# Editing a minibinder against a DUF922 protein

The target is a DUF922 domain-containing protein from an unclassified Pseudoalteromonas.

Target sequence: MRYLIFLLFSFSLHAQLVIDETTQNYAVSADAPDGLLHALDSASPVKRDNKVVHGYTYYDIRWQFWFDSKSRQCDINKVTTTLELEYTLPQLTDSTESVKKAWSQWFSFLAEHEHEHGRMIKAMAQRIDEQLEAIPELGSCRVIEQQAALIGNALKQELAQQLQAYDEQTNHGRTEKAWLVDHL

Starting binder: MKYRVSFSLEASIRKFKDGEIISFSNSFRISGDVESEEELEELKELYEENAEDVKKRFEKFLAED

Structure prediction before any mutation:
């Protein structure tokens, strides 16, 4: 008779990616639903190409290097990749019940459109972090920086194309009911 | 004497062209533990060399249409 000793499975999560995900709200109020679009346009802090946008997703993906003074080499795997992710969304204040009702029928679709951008960004930040792990642990600082820039900037460009394609496919969220005008 | 030292450069830009945003963001941060002024100067020189390469890539992006 024989017992097989199985080692306990140890799951080590790689903690190279740190995500800082926040929301910034801007206040909106109106007395009636037919004034709500103007109130949004007036309150929004975000403009793209001379157009006001009502929701926006900002991101910044960064990587770092550790200098090892003994070997006089750099190590990208000793430090974290970071993602800063910030949504800009409206917040309803001091409004009538008819405005609150119109808002409640629309706002979640706007927020979901922006959060879909956030999911795509987080997935790419994870992919960048994983591919930077393939860079040799110690090496010339100039070579490691050049390798990281090649990988990271190419993937950031791919992300920009994915985000643009999503907005084109959805007409900037309109096909997803993210435009207030279609609920009024 | 030991120092934990970090140098960083952050550069970002957004271009607004034909109804779309084209963005570029690049940063460089180097950190380390150093035990002397000689090691600190070496880390600073490494930062400056690599930061110049990052600046050149950023300037190339600015020149593209």

All structures and binding effects here are computed, not measured.

1. How does R14E+N26H, on the binder's first and second strands, compare with the starting design? Prediction: It ranks lower. The edits reverse a charge and replace an amide with a ring, but neither design is placed reliably on the target, so contacts cannot explain the difference. The starting design remains the baseline, the best so far and the parent of the next round.

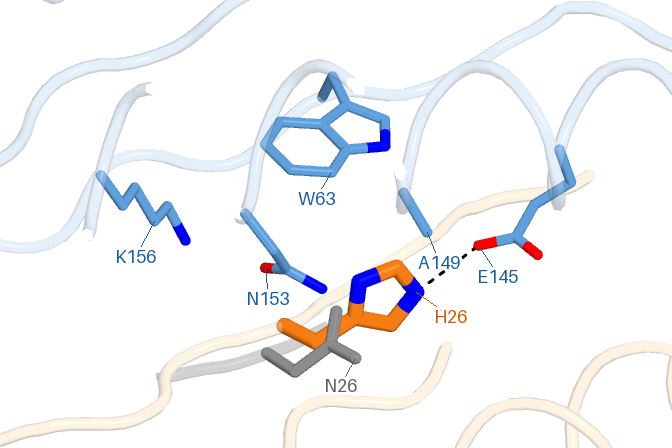
N26H near target Trp63, Glu145 and Asn153, with the old side chain gray, the new one orange and target residues blue. Only one of the repeated predictions is pictured each time, with dashes for its possible hydrogen bonds; the description keeps to bonds found in a majority of the models.

2. What does K44L+N50M do in the binder's helix? Prediction: The design ranks far higher, and both edits enter the baseline. A defined complex appears, with binder Met50 lying against target Phe65, Cys141, Arg142 and Glu145. Binder Leu44 makes no lasting contact. A flexible, nonpolar methionine plausibly suits this patch better than a short, polar asparagine, though this round does not separate the two edits.

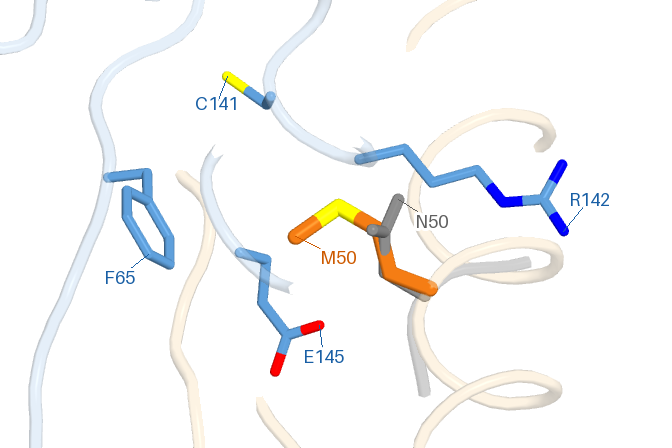
N50M with target Phe65, Cys141, Arg142 and Glu145.

3. How does an aromatic ring fare at that helix position, with M50F? Prediction: It ranks lower, so Met50 stays. Binder Phe50 still meets target Cys141, Arg142 and Glu145 but misses Phe65. New contacts from binder Phe24 to target Asn153 and from binder Ser25 to target Lys156 do not compensate. Shape or flexibility seems to matter here as well as hydrophobicity.

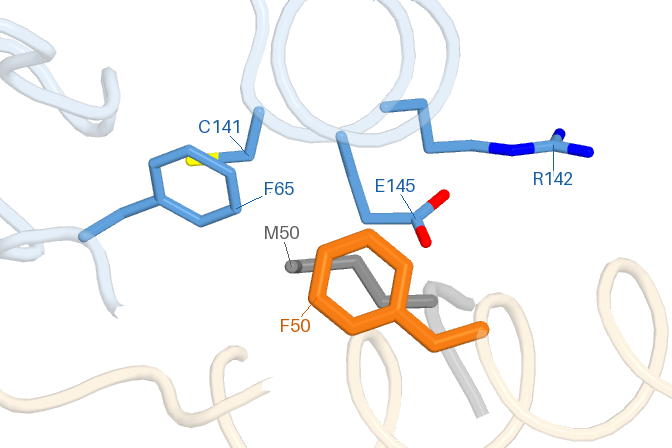
M50F beside target Phe65, Cys141, Arg142 and Glu145.

4. What follows from R29Q+M50N, in the second strand and the helix? Prediction: The pair ranks far lower and is dropped. In the baseline, binder Arg29 forms backbone hydrogen bonds with target Trp63 and Phe65 and rests against Gln64. The variant has no dependable placement. Losing the packing of binder Met50 is a likely cause, although R29Q may contribute. Binder Leu44, still present, is not enough to hold the modelled complex.

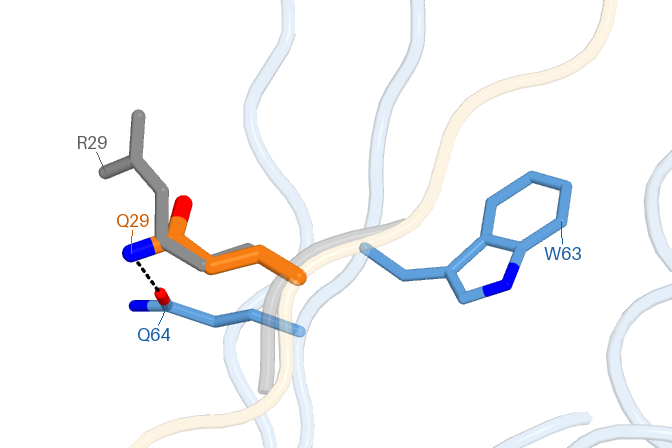
R29Q with target Trp63 and Gln64.

5. Where does F28I+D33H, both in the second strand, leave the design? Prediction: It ranks lower, and the baseline stands. Binder Ile28 touches target Glu145, as Phe28 does. Binder His33 keeps the backbone hydrogen bond to target Ser69 but lacks the aspartate's contact with Trp66. Elsewhere, binder Glu20 gains a salt bridge to target Arg48 and binder Phe24 meets target Asn153, while binder Arg29 loses its backbone bond to target Trp63. Poorer strand pairing may outweigh the gains.

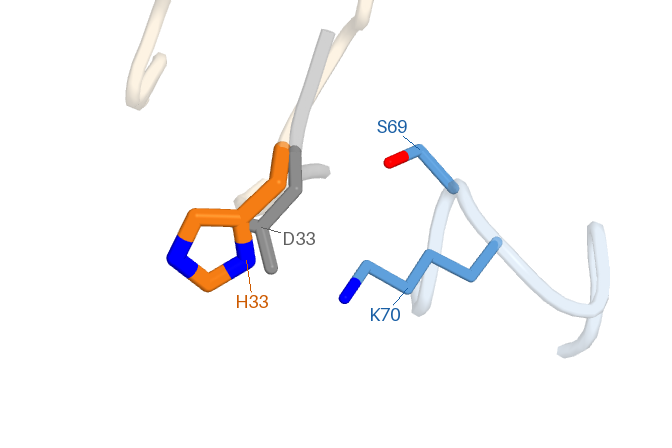
D33H near target Ser69 and Lys70, with the old binder overlaid on the new pose.

6. What is the effect of I21P+E42Y, in the second strand and the helix? Prediction: This design ranks higher and becomes the baseline. Binder Glu42's salt bridge with target Arg72 gives way to Tyr42 packing against both Phe67 and Arg72. An aromatic ring can lie against another ring or along an arginine, which may explain the gain. Binder position 21 has no persistent contact before or after, but proline could act through backbone shape.

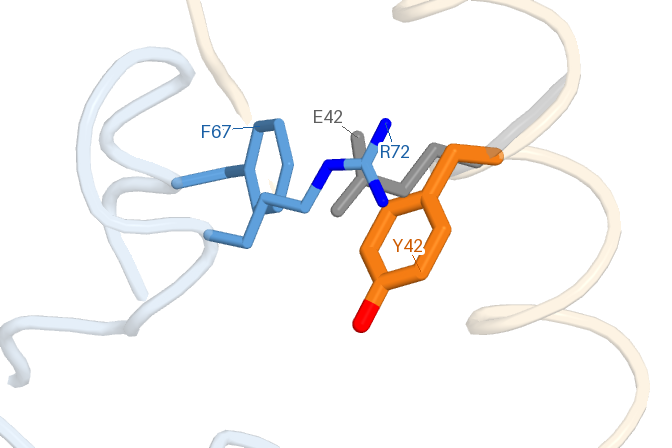
E42Y with target Phe67 and Arg72.

7. What happens when F28V+E39D shortens one strand side chain and one helix side chain? Prediction: The result ranks lower, and neither edit is kept. Binder Phe28 now reaches target Phe65 and Glu145, whereas Val28 reaches only Glu145. Binder Asp39 preserves the salt bridge to target Arg72 and adds contact with Ser69, and binder Ser25 gains a hydrogen bond to target Lys156. The lost aromatic contact is the likeliest cost.

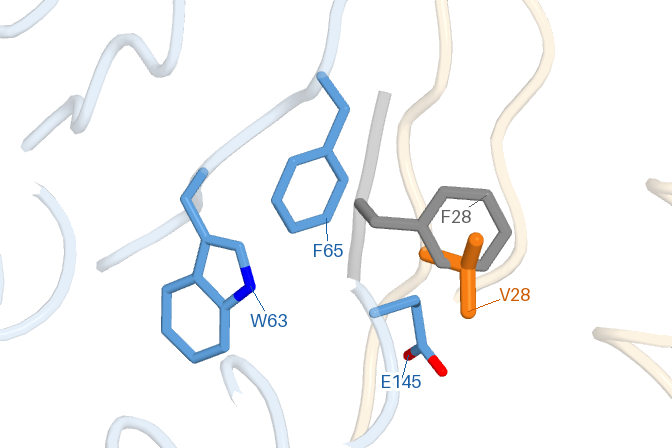
F28V among target Trp63, Phe65 and Glu145.

8. How does the helix pair Y42D+R57L compare? Prediction: It ranks far lower and is set aside. Binder Asp42 forms a salt bridge with target Arg72 but gives up the tyrosine's contact with Phe67. Binder Arg57 pairs with target Glu145 and lies against Ala149, and Leu57 does neither. Either loss could matter, though this and round 6 both suggest that an acid at position 42 serves less well than tyrosine.

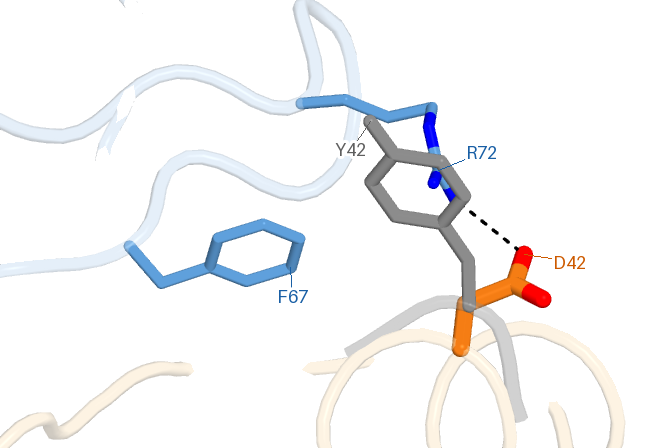
Y42D beside target Phe67 and Arg72.

9. What comes of E10D+M50E, in the first strand and the helix? Prediction: The variant ranks far lower, leaving the baseline unchanged. Binder Glu10 forms a salt bridge with target Arg62 while sitting near the like-charged Asp60; after the edits, the whole placement is uncertain. Binder Glu50 would bring a negative charge to a partly nonpolar patch beside target Glu145, a plausible penalty, although the shorter Asp10 may share the blame.

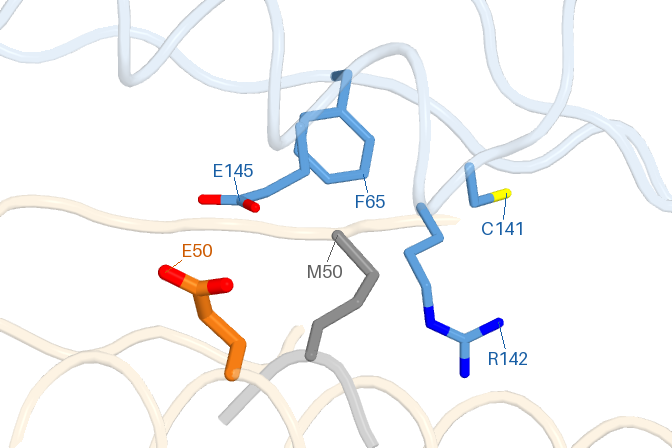
M50E with target Phe65, Cys141, Arg142 and Glu145.

10. How does the design respond to S27D+L46W, in the second strand and the helix? Prediction: It ranks far lower, and both edits are discarded. Binder Ser27 only grazes target Ile61, Arg62, Trp63 and Lys156, while binder Leu46 nestles against target Phe67, Cys141 and Arg142. No reliable complex emerges for the variant. Tryptophan may be too bulky for the leucine's space, or aspartate may be poorly tolerated beside the target strand.

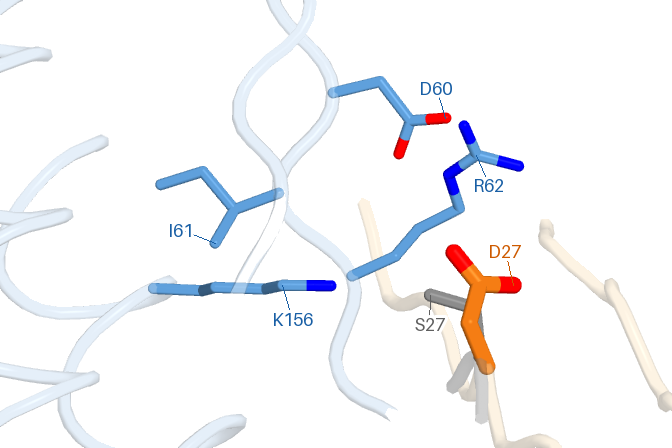
S27D near target Asp60, Ile61, Arg62 and Lys156.

11. What about E10M+S31H, one edit on each strand? Prediction: This pair ranks lower and is not carried forward. Binder Met10 touches target Arg62 but cannot form the glutamate's salt bridge. Binder His31 retains the serine's backbone bonds to target Phe65 and Phe67 and its contact with Trp66. Binder Ser25 gains a hydrogen bond to target Lys156, so the missing charge pair is the most visible candidate for the decline.

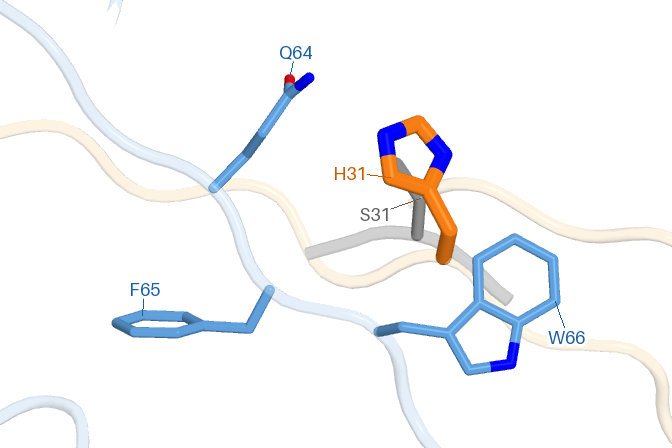
S31H alongside target Gln64, Phe65 and Trp66.

12. What does M50G do on its own? Prediction: The design ranks far lower, and Met50 is retained. Glycine has no side chain to offer target Phe65, Cys141, Arg142 and Glu145, and the binder no longer settles into a clear position. This single edit isolates the importance of binder position 50, though glycine may both remove packing and loosen the helix.

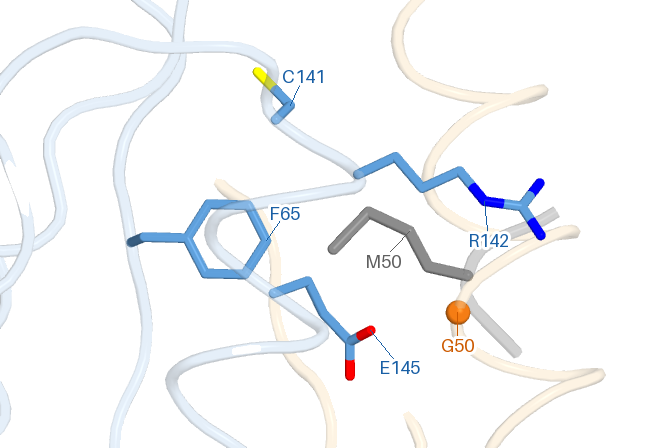
M50G near target Phe65, Cys141, Arg142 and Glu145.

13. Where does the second-strand edit R29N place the design? Prediction: It ranks higher and is the new baseline. The backbone partners of binder residue 29 move from target Trp63 and Phe65 to Phe65 and Phe67, and its packing moves from Gln64 to Trp66. Binder Ser27 now hydrogen-bonds to the backbone of target Trp63. The strand pairing has thus slid by two residues, a step that keeps side chains on the same face of a sheet. This alignment may fit better, although the contacts do not show why asparagine favors it.

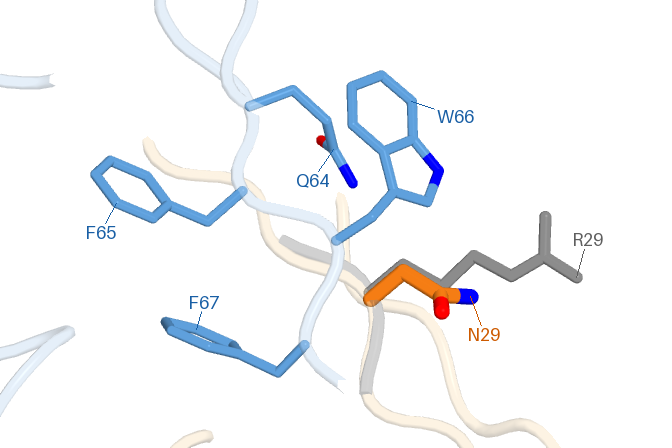
R29N with target Gln64, Phe65, Trp66 and Phe67, the old binder overlaid on the new pose.

14. How does R14S fare in the first strand? Prediction: It ranks about level, and the baseline keeps Arg14. Binder Ser14 loses the arginine's hydrogen bond and packing with target Tyr58. The salt bridge from binder Glu10 to target Arg62 and the contact from binder Ile30 to target Cys141 also disappear. These interactions seem dispensable here, which cautions against blaming round 11 on the salt bridge alone.

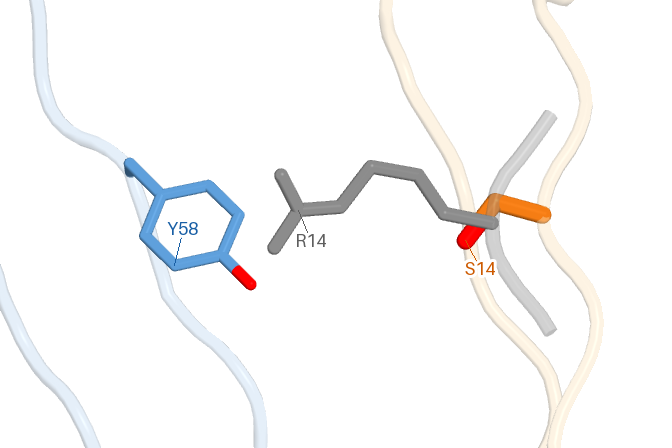
R14S beside target Tyr58.

15. What results from S27H+G32S in the second strand? Prediction: The ranking is essentially unchanged, and the baseline stays. Binder His27 keeps a hydrogen bond to target Gln64 and lies against it, but loses the bond to Trp63. Binder Gly32 only brushes target Asp68 and Ser69, whereas Ser32 contacts Ser69 and bonds to its backbone. Binder Arg4 loses its salt bridge to target Asp68, and binder Ile30 and Leu46 lose contact with target Cys141. Gains and losses may cancel.

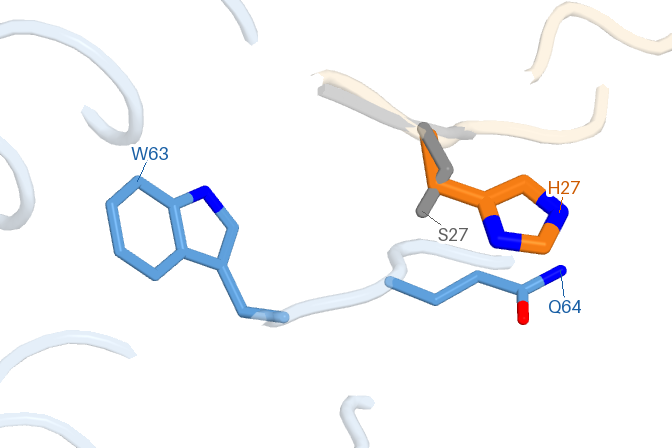
S27H with target Trp63 and Gln64.

The best design overall comes from round 13 and carries I21P+R29N+E42Y+K44L+N50M. It ranks far higher than the start, and its interface is predicted with confidence.

Final binder: MKYRVSFSLEASIRKFKDGEPISFSNSFNISGDVESEEELEYLLELYEEMAEDVKKRFEKFLAED

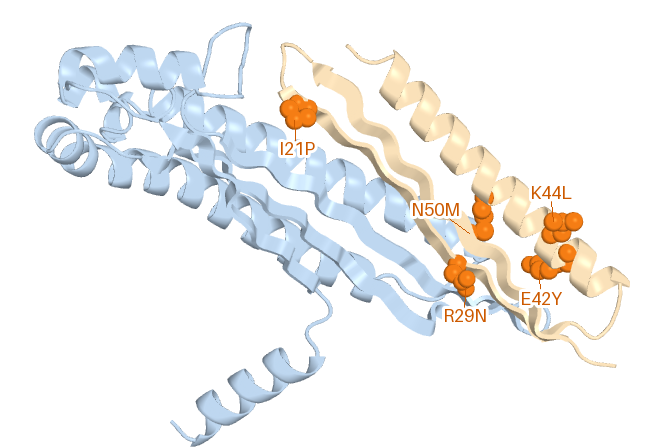
The final complex, with the target pale blue, the binder pale orange and side chains that differ from the start as orange spheres.

The predictions favor a binder that pairs a strand with the target's strand and lays a helix over the neighboring patch. Binder Asn29 and Ser31 supply backbone bonds to target Phe65, Phe67 and Ser69, with asparagine preferred to arginine at 29. The clearest side-chain preference is for flexible, nonpolar methionine at binder position 50, which in the final complex meets target Phe67, Cys141, Arg142 and Glu145.

On the less direct evidence of paired edits, the predictions also favor aromatic rings at binder positions 28 and 42, leucine at 46, and arginine at 57 opposite target Glu145. Binder Glu49 and Asp53 form modelled salt bridges with target Arg142 but are untested, while binder positions 14, 27 and 32 tolerate some change. The choices to avoid are glycine at 50 and, less severely, phenylalanine, and probably also polar or acidic residues there, smaller side chains at 28, and the combinations Y42D+R57L and S27D+L46W.